# Designing a nanobody against BcsD

A loop histidine, met by both CDR1 and CDR3 of the starting nanobody, marks this site on the cellulose biosynthesis protein BcsD from Asaia. All structures here are predicted, and the changes in binding are computed from them rather than measured.

Target: MISPDFSLFIHSLATELELQAGAEESDALLFSIGKRVAARLPLPHCHTTASFELECNAILALIGWGRIALEYDPQKNILHLYINDHPQVGALGKPVGTWFASFYAGALTAWFAQTGETVTLRHVTAASGNGLAFAVDARD

Starting nanobody: QVQLQESGGGLVQAGGSLRLSCAASGNTDSIFTVGWYRQAPGKEREFVAAIGLLGRTNYADSVKGRFTISRDNAKNTVYLQMNSLKPEDTAVYYCASWLEEYWGQGTQVTVSS

Structure prediction before any mutation:
């Protein structure tokens, strides 16, 4: 028995959304979808960076959507978040590789809010090239 | 599981200043949002100020401009600098984690006329 391969459908959906609504609206939609997922799969109470990483990874493992790592420098007050083994839209055209960045930004922003941390995730270039990276900033 | 311990309370004359500390322990990782609350005798506990991991602050209107919340994340410690103290600031001051799940034991602040 063969599981469905959703890659071509997801790639086509991403392309069609971008063509019809533009990249900005597609990113906003993915962000909203991420928030909805976080609302349906809420964190238990997390009070530290370690418990947040652990509990987010438990949910992500349940749905098969990669894993996160937090890197926090308490002396410089710099927090970075990396995502590895995330789903990828294949190399059949646009969007490629990082299409889900706005989805993850939405989900993680909502999960942070559940811990009392109001933040913005700013997409940055990942050092490894295969993952997603965010700078985590306080939201004003 | 997080343990919180307040310190820095005491007796001070009106117009004076105090700095309270809230040290988080039990886990070596950085604590998220911490809030200060206070309770005067015969009154309900009330919110004073809160600070997030990345420095976002929130204050009760009654203390804005007089109190400053800050944190030193290398020490996992949150501070409340209380200036221009008034007798109505007299209370036991508590620090607490997000959603008030973990509380410190409290530190007494007494402001005399």
């Amino acid at each position: 028995m063969i599981s469905p391969d959703f890659s071509l459908f997801i790639h086509s959906l991403a392309t069609e959304l971008e063509l019809q609504a533009g990249a900005e609206e597609s990113d906003a939609l993915l962000f909203s979808i991420g928030k909805r997922v976080a609302a349906r799969l809420p964190l238990p109470h997390c009070h530290t960076t370690a418990s947040f990483e652990l509990e987010c990874n438990a949910i992500l493992a349940l749905i098969g959507w990669g894993r996160i790592a937090l890197e926090y420098d308490p002396q410089k007050n710099i927090l970075h978040l990396y995502i590895n083994d995330h789903p990828q839209v294949g190399a059949l055209g646009k969007p490629v590789g990082t299409w889900f960045a706005s989805f993850y930004a939405g989900a993680l922003t909502a999960w942070f809010a559940q811990t009392g941390e109001t933040v913005t995730l700013r997409h940055v270039t990942a050092a490894s090239g295969n993952g997603l990276a965010f700078a985590v900033d306080a939201r004003d | 599981q997080v343990q919180l311990q307040e310190s820095g309370g005491g007796l001070v004359q009106a117009g004076g200043s105090l700095r309270l500390s809230c040290a988080a322990s039990g886990n070596t990782d950085s604590i998220f949002t911490v809030g200060w609350y206070r309770q005067a005798p015969g009154k309900e506990r009330e919110f004073v100020a809160a600070i997030g991991l990345l420095g976002r602050t929130n204050y009760a209107d009654s203390v804005k401009g007089r109190f400053t919340i800050s944190r030193d994340n290398a020490k996992n410690t949150v501070y409340l600098q209380m200036n221009s103290l008034k007798p109505e600031d007299t209370a036991v001051y508590y620090c607490a984690s997000w959603l008030e799940e973990y509380w410190g034991q409290g530190t007494q602040v007494t402001v005399s006329s």

Numbering is sequential along each chain, not by an antibody scheme. Mutations are always in the binder, and the residues they touch belong to the target. Each variant is made from and compared with the incumbent, the best design so far.

## Variant 1

Q: Binder Asn27 grazes target Thr48, Ser30 bonds to Thr49, Phe32 nestles among His47, Phe52 and Phe112, and Glu101 hydrogen-bonds to His45 and His47. What happens with glutamine, alanine, histidine and serine in their respective places?

A: Predicted affinity falls sharply, and no reliable pose emerges. Disturbing Phe32's hydrophobic packing is a plausible cause, though no mutation is isolated.

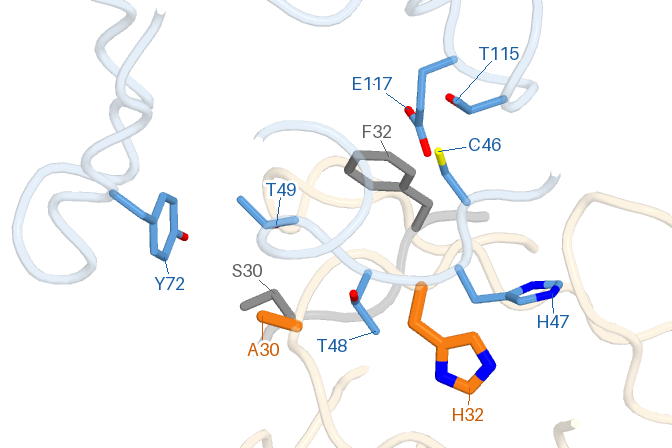
Histidine in place of Phe32 and alanine in place of Ser30 (old side chains gray, new orange), with target residues including His47, Thr49 and Tyr72 in blue. In every panel, a dashed line is a polar contact in that particular model; the text counts only contacts that most of the models share.

## Variant 2

Q: Binder Asp29 touches target Ala50, Gly52 grazes Glu117, Trp98 lies along Gln114 to Gly116, and Glu101 engages both histidines. What about tyrosine, serine, arginine and glycine in their respective places?

A: Predicted affinity holds roughly steady, and the incumbent stays. Tyr29 adds contact with target Thr49, while Arg98 and Gly101 hardly reach the surface; gains and losses may cancel.

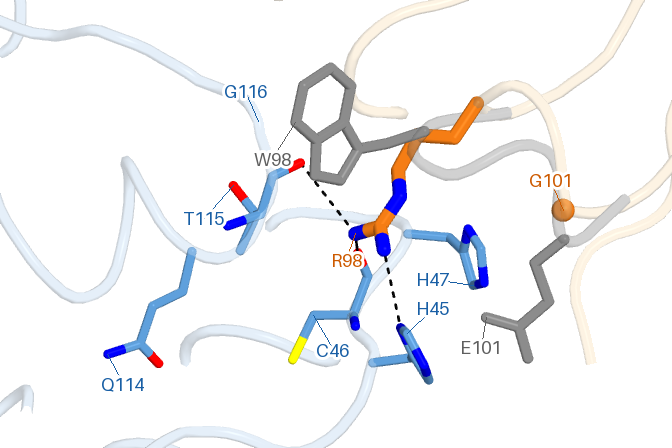
Arginine in place of Trp98 and glycine in place of Glu101, near target His45, His47 and Thr115.

## Variant 3

Q: Binder Ser30 pairs backbones with target Thr49 and touches Tyr72. What does leucine in its place do?

A: It is predicted to stabilize the complex and is carried forward. Leu30 keeps those contacts, adding packing and another backbone hydrogen bond with Thr49. The larger nonpolar side chain probably fills this spot better.

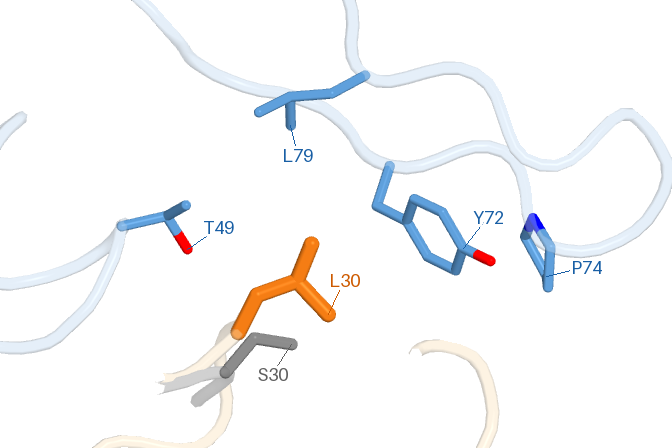
Leucine in place of Ser30, near target Thr49 and Tyr72.

## Variant 4

Q: Binder Ile31 skims target His47, Phe32 sits against Phe52 and its surroundings, Thr33 hydrogen-bonds to Glu117, and Arg56 brushes Arg139. How do glycine, leucine, arginine and tyrosine fare in their respective places?

A: Predicted affinity falls steeply, leaving no dependable pose. Losing the ring at 32 may again matter, but the other mutations could contribute.

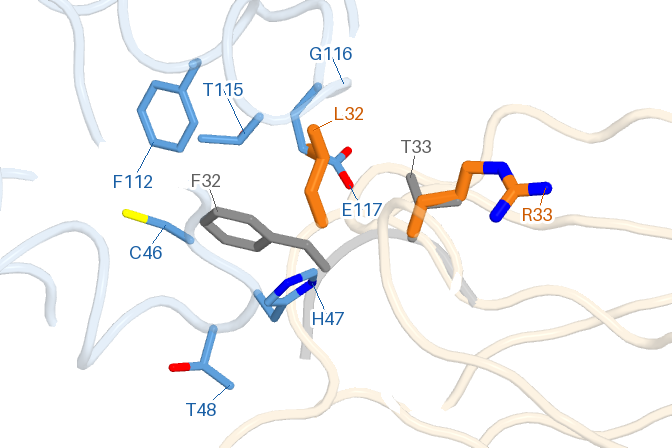
Leucine in place of Phe32 and arginine in place of Thr33, overlaid on the incumbent's pose near target His47, Phe112 and Glu117.

## Variant 5

Q: Binder Trp98 covers target Gln114, Thr115 and Gly116. What follows from threonine in its place?

A: The mutation is predicted to destabilize the complex. Thr98 touches His47 and hydrogen-bonds with it and the Thr115 backbone, which in this setting apparently fails to replace the broad ring's packing.

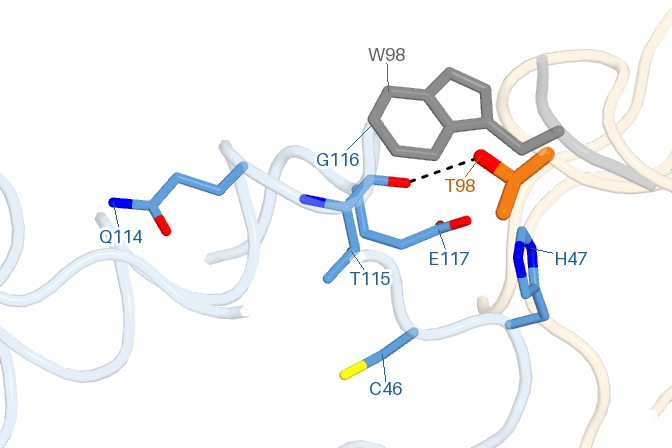
Threonine in place of Trp98, near target His47 and Thr115.

## Variant 6

Q: Binder Leu30 meets target Thr49 and Tyr72, Leu53 meets Glu117, Leu54 rests on Val119 and Val136 to Ala138, and Ser97 touches His47. What if tryptophan, isoleucine, phenylalanine and glutamine take their respective places?

A: Predicted affinity falls a long way. The pose is uncertain, so crowding by bulkier side chains is only a guess.

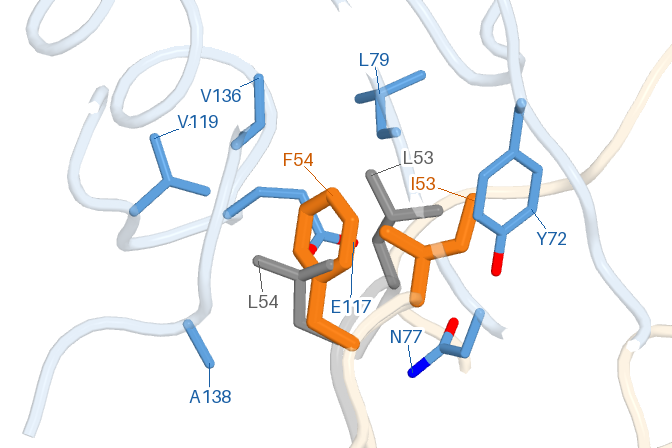
Phenylalanine in place of Leu54 and isoleucine in place of Leu53, near target Glu117, Val119 and Val136.

## Variant 7

Q: Binder Gly52 only grazes target Glu117. Does alanine in its place matter?

A: Predicted affinity rises, and Ala52 joins the incumbent. The contacts are unchanged and do not explain the gain.

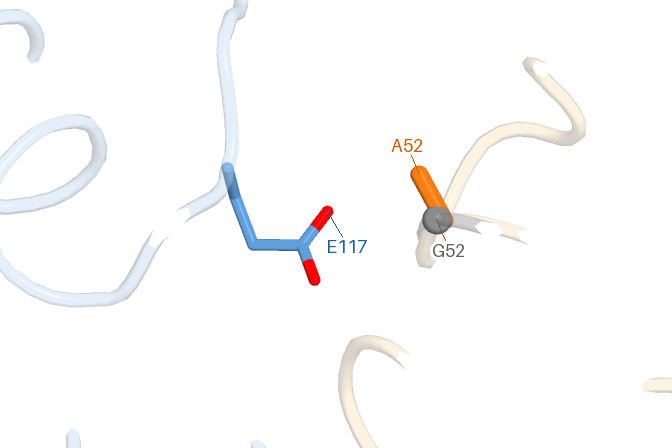
Alanine in place of Gly52, near target Glu117.

## Variant 8

Q: Binder Trp98 now touches target His47 as well as Gln114 to Gly116. How does threonine in place of Trp98 fare here?

A: Again predicted affinity falls. Thr98 touches His47 and bonds to the Thr115 backbone but leaves Gln114 and Gly116, suggesting that lost coverage goes uncompensated.

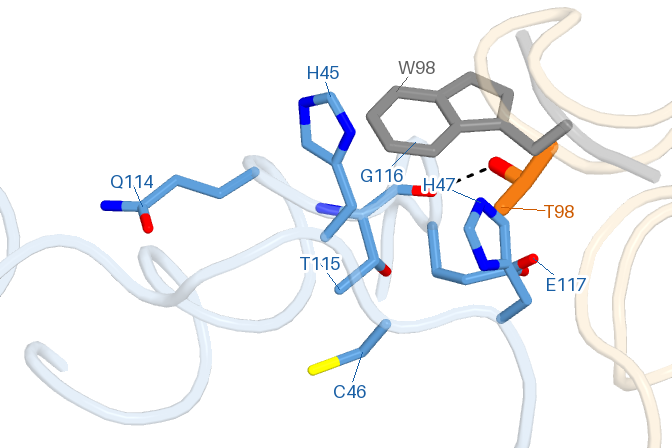
Threonine in place of Trp98, near target His47, Gln114 and Gly116.

## Variant 9

Q: Binder Ala52 grazes target Glu117, Leu53 bonds to it, Trp98 covers Gln114 to Gly116, and Glu101 engages both histidines. What about leucine, arginine, tyrosine and threonine in their respective places?

A: Together they are predicted to destabilize the complex greatly. Without a trustworthy pose, contacts cannot say why.

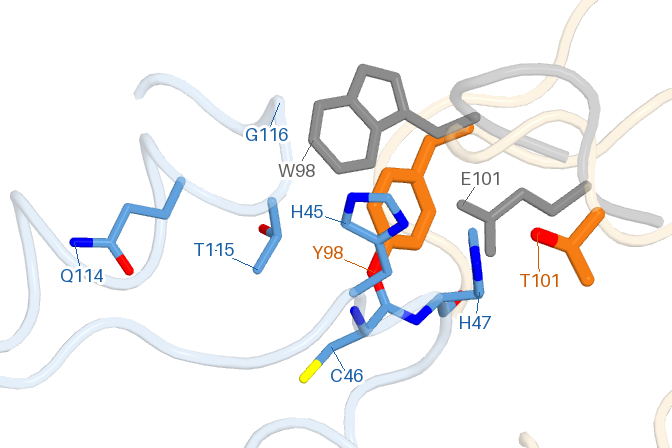
Tyrosine in place of Trp98 and threonine in place of Glu101, overlaid on the incumbent's pose near target His45, His47 and Thr115.

## Variant 10

Q: Binder Asp29 touches target Thr49 and Ala50, Leu30 touches Thr49 and Tyr72, Ala52 skims Glu117, and Arg56 skims Thr118 and Arg139. What do glutamine, serine, serine and lysine do in their respective places?

A: Predicted affinity falls. Gln29 loses Ala50, and Ser30 retains the backbone bonds without the packing. Undoing the gain from variant 3 probably contributes.

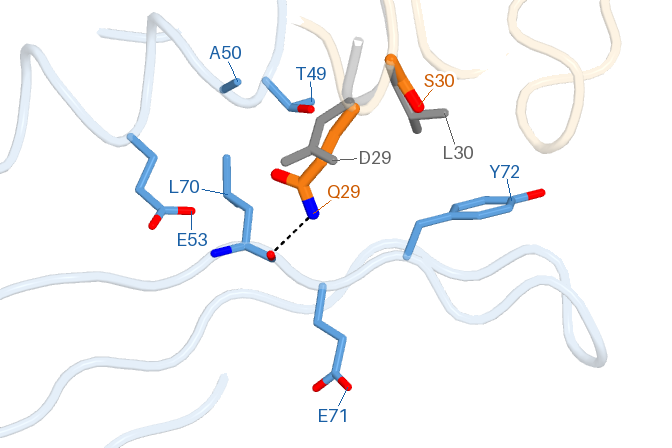
Serine in place of Leu30 and glutamine in place of Asp29, near target Thr49, Ala50 and Tyr72.

## Variant 11

Q: Binder Glu101 lies against target His45 and His47, hydrogen-bonding to both. What does leucine in its place do?

A: Predicted affinity falls sharply. Leu101 touches both rings but bonds to neither. Since variant 2 tolerates glycine here amid other mutations, the cost may lie partly in pressing a greasy side chain against polar groups.

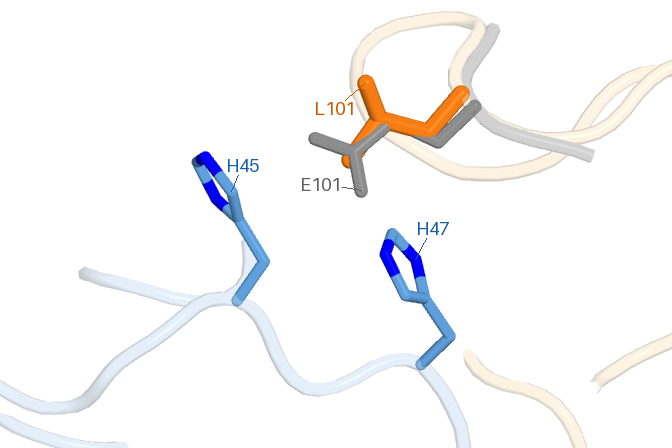
Leucine in place of Glu101, near target His45 and His47.

## Variant 12

Q: Binder Asp29 and Leu30 touch target Thr49, Trp98 covers Gln114 to Gly116, and Glu101 bonds to the histidines. What if phenylalanine, serine, arginine and aspartate take their respective places?

A: The combination is predicted to destabilize the complex. Phe29 reaches Tyr72 and Asp101 preserves the histidine bonds, but reduced packing by Ser30 and Arg98 may outweigh that.

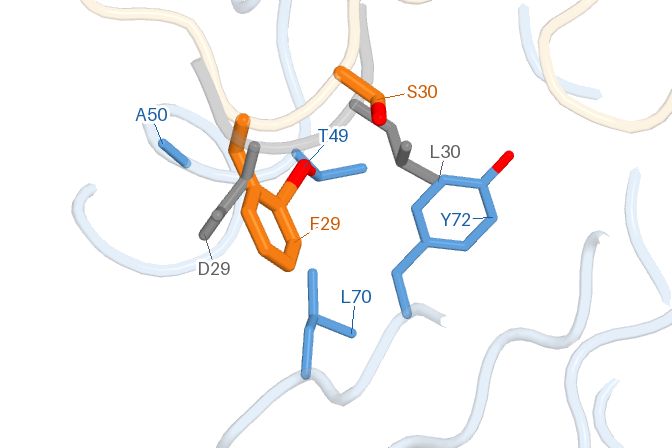
Serine in place of Leu30 and phenylalanine in place of Asp29, near target Thr49, Ala50 and Tyr72.

## Variant 13

Q: Binder Asp29 touches target Thr49 and Ala50, Thr33 bonds to Glu117, Trp98 covers Gln114 to Gly116, and Leu99 touches His45. How do phenylalanine, isoleucine, threonine and phenylalanine fare in their respective places?

A: Predicted affinity rises, and all four are carried forward. Phe29 rests on Thr48 and Ala50, Ile33 on Gly116, and Phe99 on His45 and Thr115, while Thr98 bonds to the Thr115 backbone. Ile33 and Phe99 may cover surface that tryptophan vacates, offsetting a mutation that loses alone, but none earns individual credit.

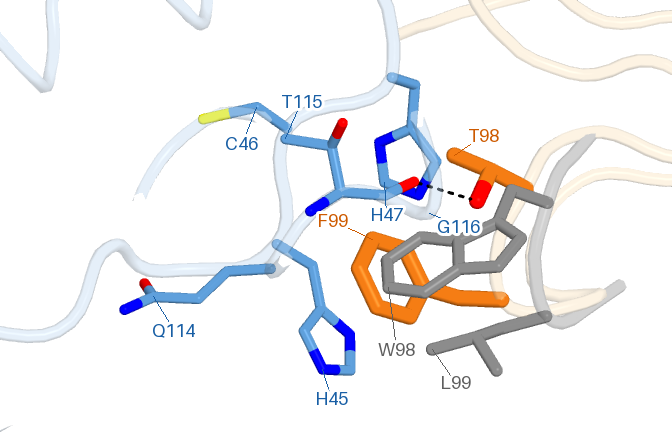
Threonine in place of Trp98 and phenylalanine in place of Leu99, near target His45, His47 and Thr115.

## Variant 14

Q: Binder Ala52 grazes target Glu117, Leu54 rests on Val136 to Ala138, Phe99 meets His45 and Thr115, and Glu101 bonds to the histidines. What about serine, glycine, leucine and asparagine in their respective places?

A: Predicted affinity falls heavily, and the pose is unresolved. Trimming several contacting side chains at once may remove too much support.

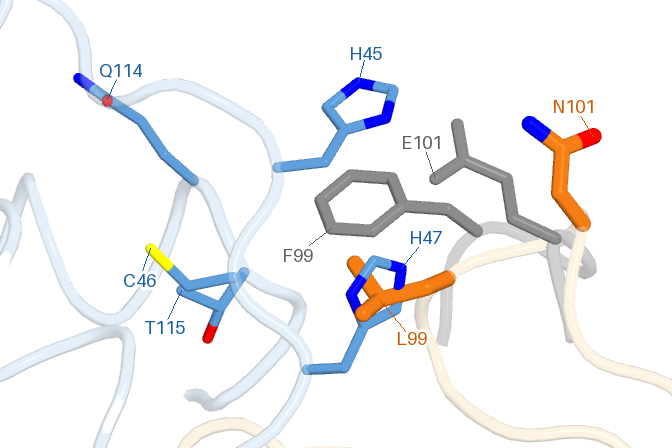
Leucine in place of Phe99 and asparagine in place of Glu101, overlaid on the incumbent's pose near target His45, His47 and Thr115.

## Variant 15

Q: Binder Ile31 brushes target His47 and Thr48. Does threonine in its place matter?

A: Predicted affinity is essentially unchanged, so the incumbent stays. Thr31 touches the same residues just as lightly, suggesting that neither side chain contributes much.

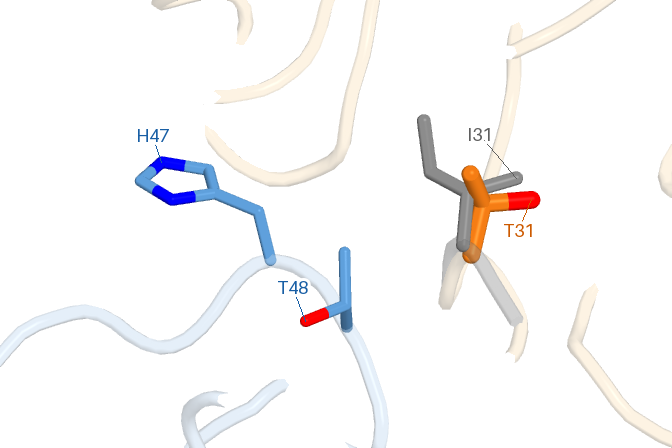
Threonine in place of Ile31, near target His47 and Thr48.

## Variant 16

Q: Binder Phe99 lies against target His45 and Thr115. What follows from threonine in its place?

A: It is predicted to destabilize the complex severely. Thr99 makes no lasting contact, and the bonds from binder Thr98 to target Thr115 and binder Glu101 to target His45 disappear. The ring probably braces this part of CDR3.

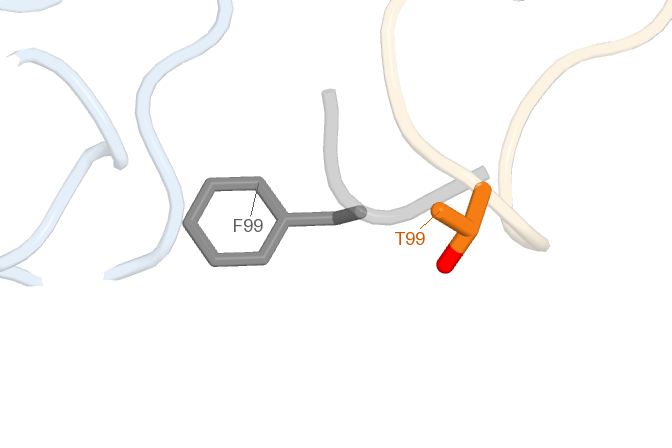
Threonine in place of Phe99, with the old binder overlaid on the new pose.

## The resulting design

Variant 13 is the best overall, with predicted affinity far above the start and a confidently modelled interface. It carries the new residues Phe29, Leu30, Ile33, Ala52, Thr98 and Phe99.

Final nanobody: QVQLQESGGGLVQAGGSLRLSCAASGNTFLIFIVGWYRQAPGKEREFVAAIALLGRTNYADSVKGRFTISRDNAKNTVYLQMNSLKPEDTAVYYCASTFEEYWGQGTQVTVSS

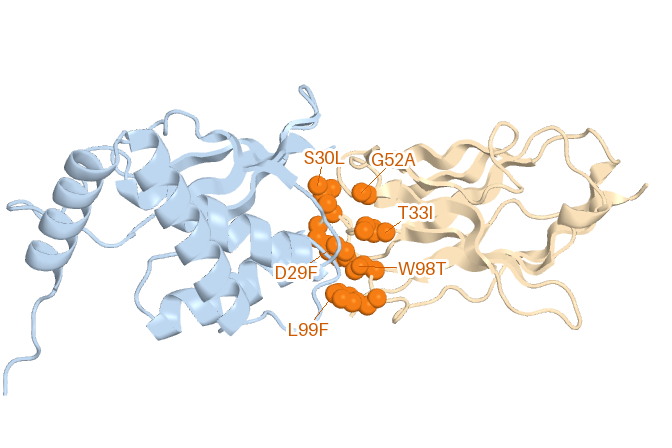
The final complex, with the target pale blue, the binder pale orange and the changed side chains as orange spheres.

## What this target wants

In CDR1, the predictions favor leucine at 30 against target Thr49 and Tyr72, and retaining aromatic Phe32 beside target Phe52 and Phe112, although Phe32 is never mutated alone. In CDR2, they favor alanine over glycine at 52. Leu54 supplies nonpolar packing near target Val136, likewise untested alone.

In CDR3, they favor a large hydrophobic side chain at 99 and a hydrogen-bonding partner, such as glutamate, at 101 for target His45 and His47. Threonine at 98 appears in an improved design only alongside Phe29, Ile33 and Phe99. The predictions argue against threonine at 98 on its own, a small polar residue at 99, and leucine at 101 against the target's histidines.